# Designing a nanobody against an anti-sigma factor antagonist

The target is a bacterial anti-sigma factor antagonist, or possibly one domain of it.

Target sequence: MNITIQKSNDMVLVSIEGNIESTTIRPFTDEIENILNYNKNVRIDLAAAHYIDSSGIRALLTLMKKLKENGKTLVIINSSENIKRILQLSSLQEVLKFS

The site combines a helical surface, including S54, I57, R58, L61, T62, M64, K65, L89 and S90, with loop residues S91, L92 and V95. Our binder is a nanobody, numbered sequentially along its chain.

Starting sequence: QVQLQESGGGLVAAGGSLRLSCAASGNLSRFEAMGWYRQAPGKERELVASIILDVLDKYADSVKGRFTISRDNAKNTVYLAMASLKPEDTAVYYCAASTLLSGFLKGSSPPPGGYWGQGTQVTVSS

Co-folded model of the target and the binder:
């Protein structure tokens, strides 16, 4: 996967390209500490993401939990219908915030 | 085949504490969700606490701040630490596990194909 991080005064935008799964997740998990250290609300842009598995979901939940511990939010934007369907089948639309 | 066995139930005075254990005969790492349900006499079964993907702990509102779920993969065991027990907590407590997340997130019955223990009685006297 390819990951791009853009910072502004009030948020961090994390753009992910490709599959979000056990064999491709390392670039994202390696960035979790850096993302948290910005101490800002986070948006995850999934416009270029094709697929997500349980490893990808675990990584998103881990980041969300750690952000919440510091009073910050995680919001997923631009997810494809396929990724939305996967998350709906897992009932995660009630836990992860979408916009 | 996975078997789940609860232990640690019993009679306790109000304000007391218990720790329930759920031992698995199979490998717990296969499960994406594990949790504890309870059923009081004449009531519907309800989700009490769950662990989702080893990351997210969820609790029923009635037990928040009093109950803690935890998991020890090395022992193939899930725990429910119960504190500040009330007579309203009296129920049969069931361990449940599933390779599917649904049910555990919504507080509904476990999804089809999930695994159940046989239950352990918790009785809280006033």
């Amino acid at each position: 996967m390819n990951i791009t991080i853009q910072k502004s005064n009030d948020m961090v935008l994390v753009s992910i390209e490709g599959n979000i799964e056990s064999t491709t997740i390392r670039p994202f998990t390696d960035e979790i500490e850096n993302i948290l250290n910005y101490n800002k609300n986070v948006r995850i842009d999934l416009a270029a993401a094709h697929y997500i598995d349980s490893s990808g979901i675990r990584a998103l939940l881990t980041l969300m939990k750690k952000l919440k511990e510091n009073g910050k939010t995680l919001v997923i934007i631009n997810s494809s219908e396929n990724i939305k369907r996967i998350l709906q089948l897992s009932s995660l639309q009630e836990v992860l915030k979408f916009s | 085949q996975v078997q789940l066995q609860e232990s640690g139930g019993g009679l306790v005075a109000a304000g007391g504490s218990l720790r329930l254990s759920c031992a698995a005969s199979g490998n717990l790492s296969r499960f994406e969700a594990m949790g504890w349900y309870r059923q009081a006499p004449g009531k519907e079964r309800e989700l009490v606490a769950s662990i989702i993907l080893d990351v997210l702990d969820k609790y029923a509102d009635s037990v928040k701040g009093r109950f803690t779920i935890s998991r020890d993969n090395a022992k193939n065991t899930v725990y429910l630490a119960m504190a500040s027990l009330k007579p309203e907590d009296t129920a049969v407590y069931y361990c449940a596990a599933s390779t599917l997340l649904s049910g555990f997130l919504k507080g509904s019955s476990p999804p089809p194909g999930g695994y159940w223990g046989q239950g352990t009685q918790v009785t809280v006297s006033s």

Initially, the binder's CDR1 residue E32 hydrogen-bonds to target S54. In CDR2, L53, V55 and L56 lie against target I57, R58, L61 and V95. In CDR3, L105 and K106 rest on target S91, and K106 forms a salt bridge with target E94.

Every structure and binding outcome here is computed, and nothing has been measured. Each design is compared with the parent sequence, the best so far, which changes only when a design beats it. Replacements always refer to the binder.

## What do D57E, K58L and L101M do?

Predicted affinity increases, and this becomes the parent sequence. In CDR2, D57 and K58 had no stable contacts. The longer E57 forms a salt bridge with target K65, while L58 grazes target V95. In CDR3, L101 only brushed target L92, but flexible M101 packs against S90 and L92. Any of the three could contribute.

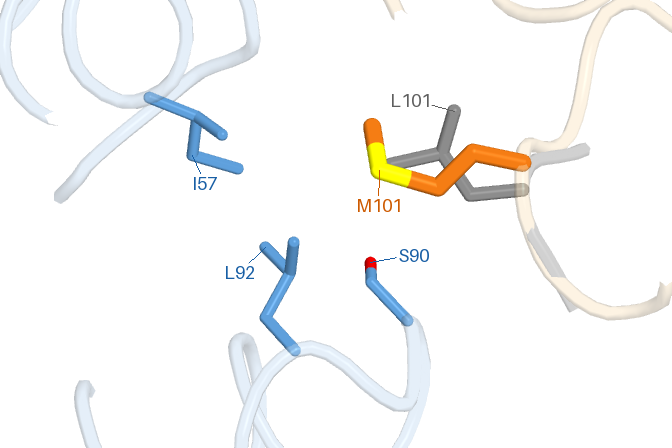
L101M near target I57, S90 and L92, with the old side chain gray, the new one orange and target residues blue. Throughout, dashed lines are the polar contacts of just the one model drawn; a bond that most other predictions lack is treated as absent in the text.

## How does K106R fare?

It is predicted to be tolerated, with no clear gain, so the parent sequence stays. In the parent, CDR3's K106 only skims target E94. Arginine packs against E94 and forms a salt bridge, yet that closer contact leaves the outcome about the same.

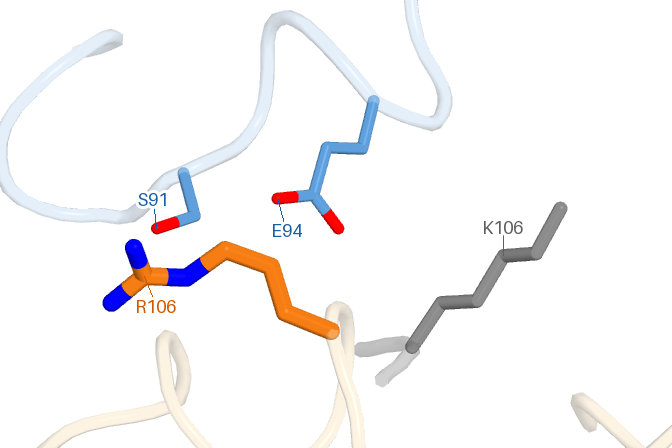
K106R beside target S91 and E94.

## What happens with I52L, L53G and K106F?

This design is expected to be a much weaker binder, and its position on the target is uncertain. In the parent, L53 packs against target I57 and R58, with a backbone hydrogen bond to R58. Glycine removes that side chain, a plausible cause, though I52 (near target L61) and K106 (near E94) change too.

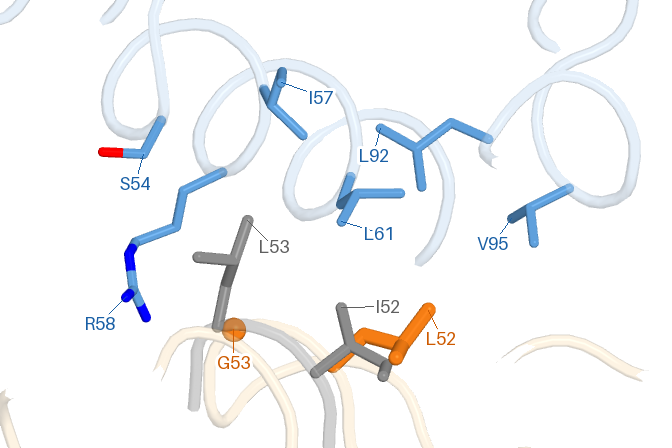
L53G and I52L with target I57, R58 and L61.

## What about L58Y?

Predicted affinity decreases sharply, and no reliable binding arrangement emerges. CDR2's L58 only grazes target V95, so its contacts explain little. A bulky aromatic ring may not fit here.

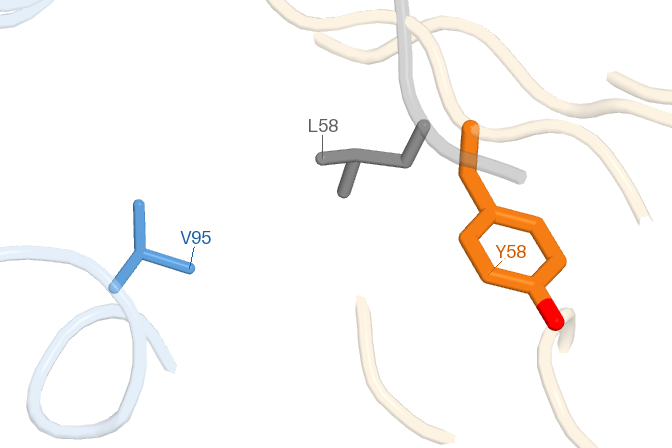
L58Y beside target V95.

## Where do I52F, L53F and L105I lead?

Together they are predicted to be tolerated, without displacing the parent sequence. The binder shifts: F52 packs on target L92, and F53 spreads over S54, I57, R58 and L61 but loses the backbone hydrogen bond. I105 keeps only a light touch on target S91.

Elsewhere, binder E32 packs on target S54, binder D54 pairs with R58, and the backbone of binder L100 hydrogen-bonds to S90. M101 loses its packing on target S90 and L92, so gains and losses may cancel.

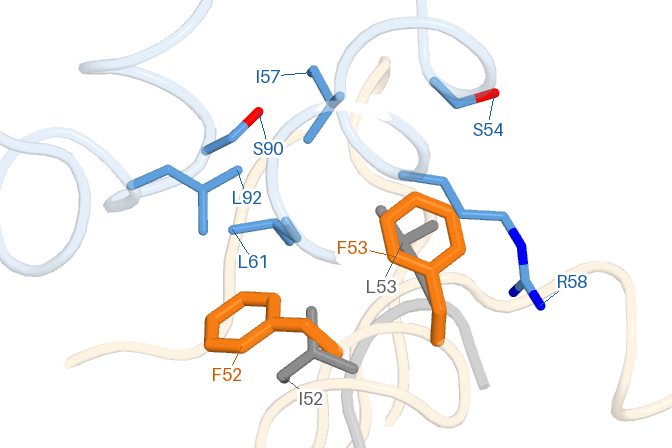
L53F and I52F among target S54, I57, R58, L61 and L92.

## What follows from I52V, V55I and S102R?

The combination is predicted to be severely damaging, leaving no dependable model of the complex. The parent's V55 nestles against target R58, L61 and T62, its backbone hydrogen-bonded to K65, while S102 skims L89, S90 and S91. Larger side chains could crowd either spot, and valine at 52 may lose the light contact with L61.

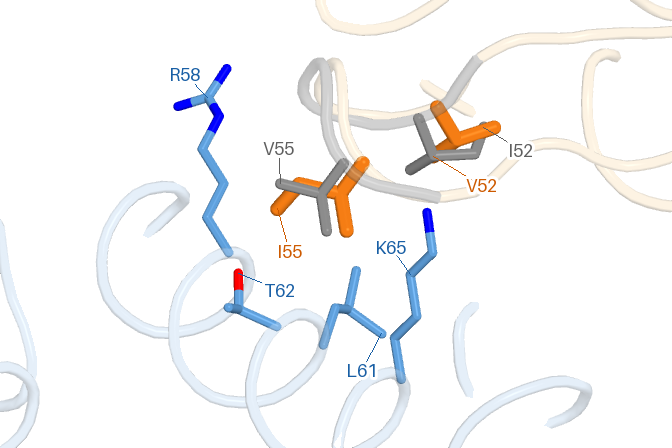
V55I and I52V near target R58, L61, T62 and K65.

## How do E32Q, L53I and L56H fare?

Predicted affinity decreases greatly, and the binder cannot be placed reliably. E32 only brushed target S54, but L53 packed on I57 and R58, and L56 on M64 and V95. Polar histidine may suit those last two greasy partners poorly, and isoleucine branches differently from leucine. No single cause is isolated.

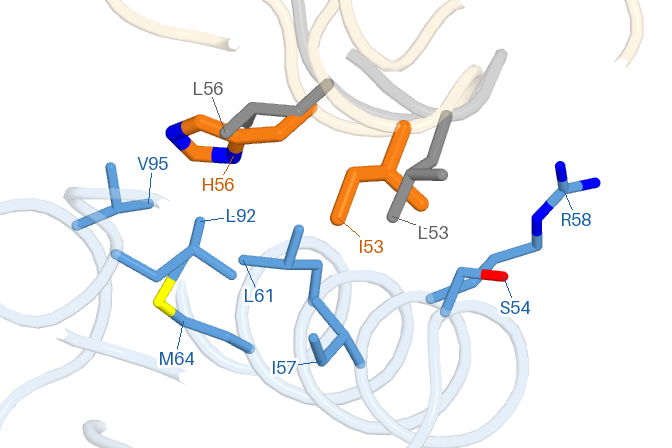
L53I and L56H with target I57, R58, M64 and V95.

## What do I52L, L53I and E57G do?

A far weaker binder is expected, with no trustworthy placement. Glycine cannot make E57's salt bridge to target K65 and may loosen CDR2. The other replacements stay hydrophobic but reshape the side chains facing target I57, R58 and L61.

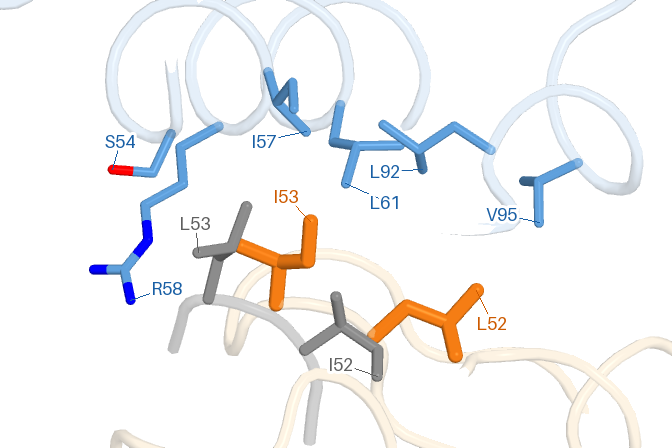
L53I and I52L near target I57, R58 and L61.

## What happens with L53E, E57L and L58Q?

These are predicted to be highly damaging, and the arrangement is unresolved. A charge replaces the leucine against target I57 and R58, target K65 loses its acidic partner, and the residue near target V95 turns polar. Each could hurt.

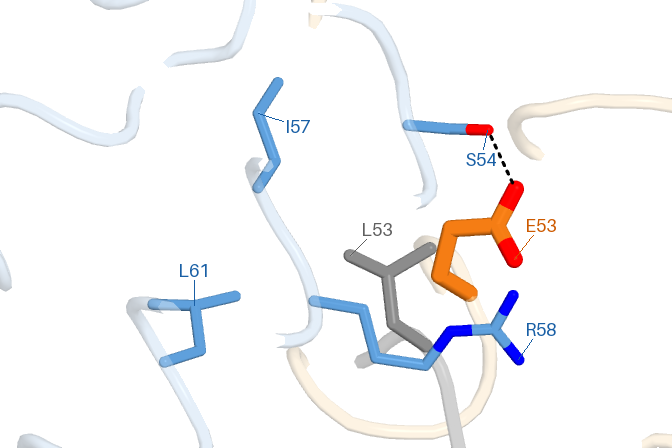
L53E with target S54, I57, R58 and L61.

## What about L53D alone?

Predicted affinity decreases steeply, with no convincing bound structure. Although target R58 is positive, aspartate apparently cannot substitute for leucine's packing against it and I57. This position probably needs nonpolar bulk.

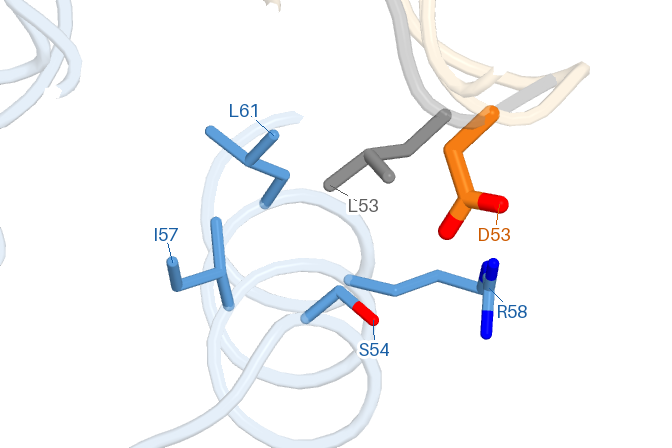
L53D laid onto the earlier design's pose, near target I57, R58 and L61.

## Where do S102A, L105V and K106N lead?

This design is expected to be a stronger binder and becomes the parent sequence. All three sit in CDR3. A102 packs on target S90, which serine only skimmed, and V105 keeps leucine's contact with S91. N106 trades a faint touch on target E94 for packing and a hydrogen bond with S91. Compact side chains may fit this surface better, though the credit cannot be divided.

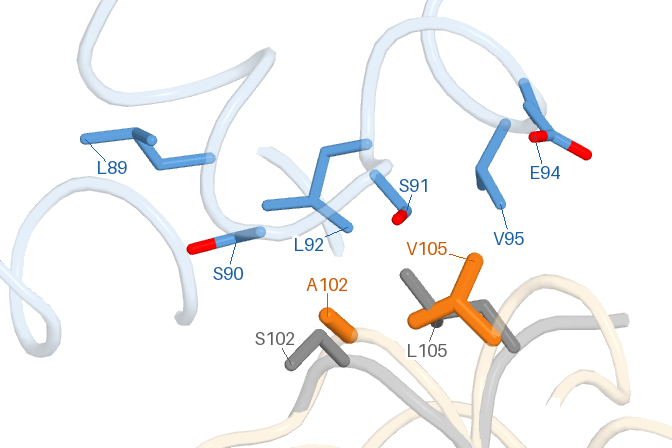
L105V and S102A near target L89, S90, S91 and L92.

## What does P110K do?

It is predicted to be advantageous and joins the parent sequence. Neither proline nor lysine at this CDR3 position holds a lasting target contact, and binder L56 loses its packing on target M64. The contacts do not explain the gain, which may involve loop flexibility or charge.

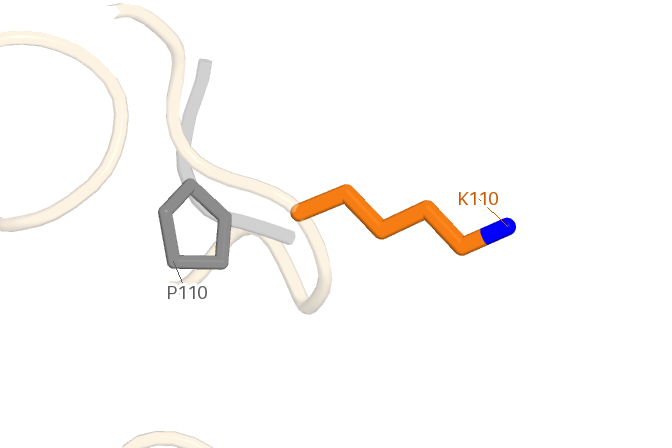
P110K, with no target residue close enough to draw.

## How does N106D fare?

Predicted affinity is essentially unchanged, so the parent sequence keeps N106. Aspartate has a similar shape and preserves both the packing and the hydrogen bond with target S91, suggesting that charge matters little to this contact.

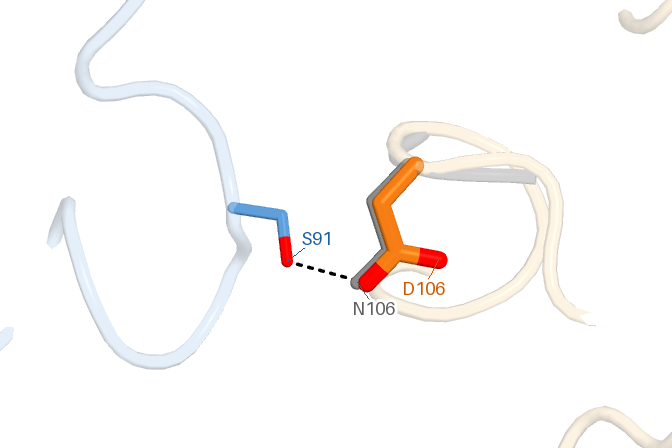
N106D beside target S91.

## What follows from E32D, I52Y and L56R?

The result is expected to be a much weaker binder, with no credible placement. E32 and I52 only brushed target S54 and L61, whereas L56 packs on L61 in the current parent. Arginine's charge may be unwelcome on that hydrophobic patch, but the shorter acid or larger ring could also contribute.

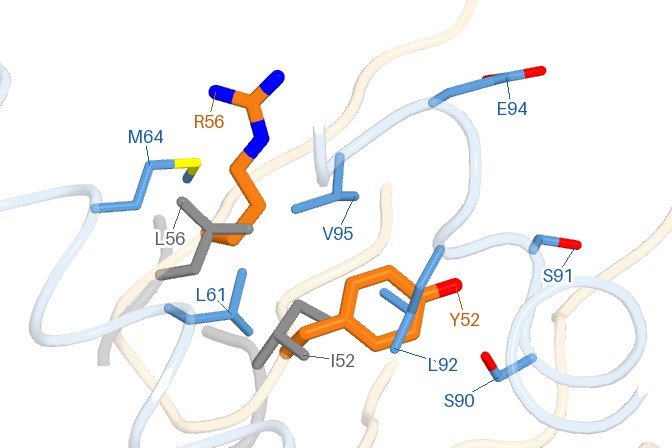
L56R and I52Y near target L61, M64, L92 and V95.

## What about L100E?

Predicted affinity decreases. Neither side chain at this CDR3 position makes a stable target contact, yet binder L56 loses its packing on target L61, and binder V105 on L92. Leucine may help support the binding loops indirectly.

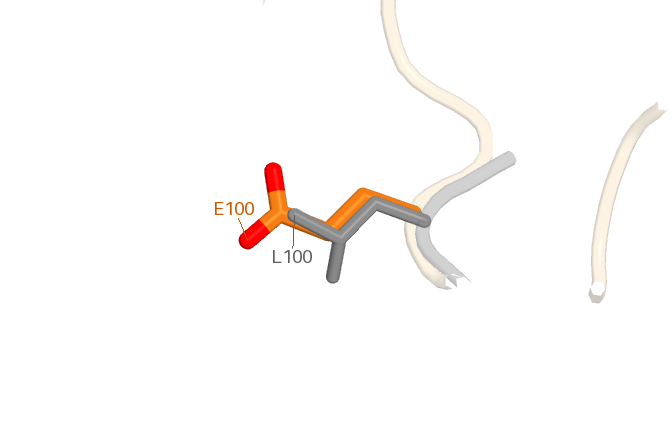
L100E, with no target residue near enough to show.

## What do M101L, V105L and K110R do?

The set is predicted to be very damaging. The restored leucines keep the same target partners, S90 and L92 for 101 and S91 and L92 for 105, while 110 stays out of contact. However, binder L56 loses its packing on target L61, A102 its packing on S90, and N106 its hydrogen bond to S91. Altered side-chain shapes may unsettle their neighbors.

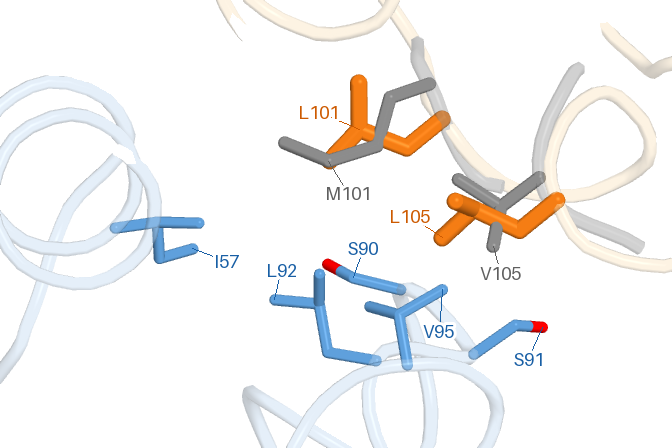
V105L and M101L with target S90, S91 and L92.

## What happens with E57D, A102Y and N106H?

Predicted affinity decreases markedly. The shorter D57 loses the salt bridge to target K65, and H106 only grazes S91, without a hydrogen bond. Y102 adds packing on target L89, and binder E32 gains a hydrogen bond to S54, but binder V105 comes away from S91 and L92. Tyrosine may be wedging CDR3 outward.

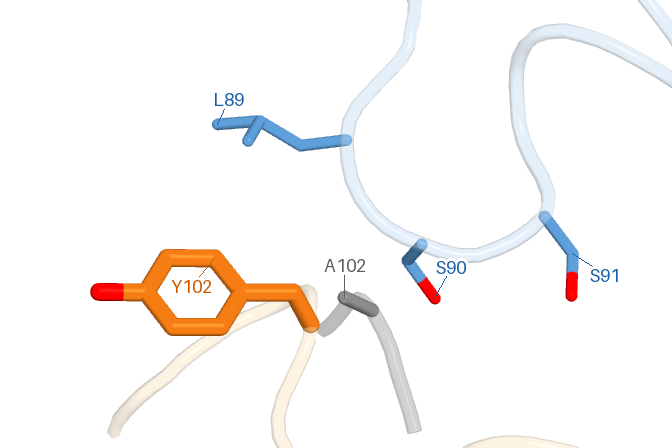
A102Y against target L89, S90 and S91.

## How does A102N fare?

This single replacement is predicted to be strongly damaging. Asparagine packs on target S90 just as alanine does, so the contacts offer no explanation. A larger polar group may be hard to accommodate here.

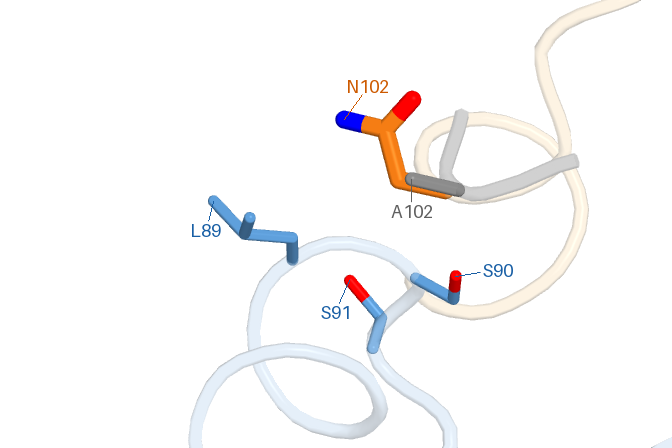
A102N near target L89, S90 and S91.

## The final design and the target's preferences

The best design carries D57E, K58L, L101M, S102A, L105V, K106N and P110K. It is expected to be a much stronger binder than the starting nanobody, with moderate confidence in the modelled interface.

Final sequence: QVQLQESGGGLVAAGGSLRLSCAASGNLSRFEAMGWYRQAPGKERELVASIILDVLELYADSVKGRFTISRDNAKNTVYLAMASLKPEDTAVYYCAASTLMAGFVNGSSKPPGGYWGQGTQVTVSS

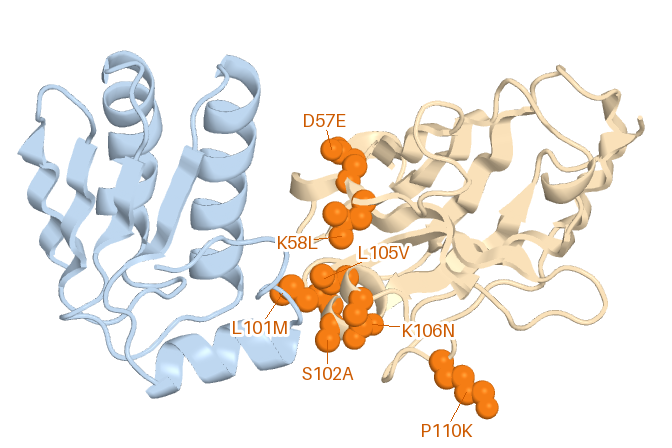
The final complex, with the target pale blue, the binder pale orange and side chains that differ from the start as orange spheres.

In CDR2, the predictions favor hydrophobic side chains on the target's helical face: L53 against I57 and R58, V55 against R58, L61 and T62, and L56 against L61. Glutamate at 57 has the reach to pair with target K65.

In CDR3, they favor M101 and V105 against target S90, S91 and L92, a small residue at 102 against S90, and asparagine or aspartate at 106 to hydrogen-bond with S91. Leucine at 100 and lysine at 110 are favored despite lacking stable contacts. Several of these preferences rest on grouped replacements and are less certain individually.

The clearest things to avoid, each predicted to be damaging on its own, are aspartate at 53, tyrosine at 58, glutamate at 100 and asparagine at 102.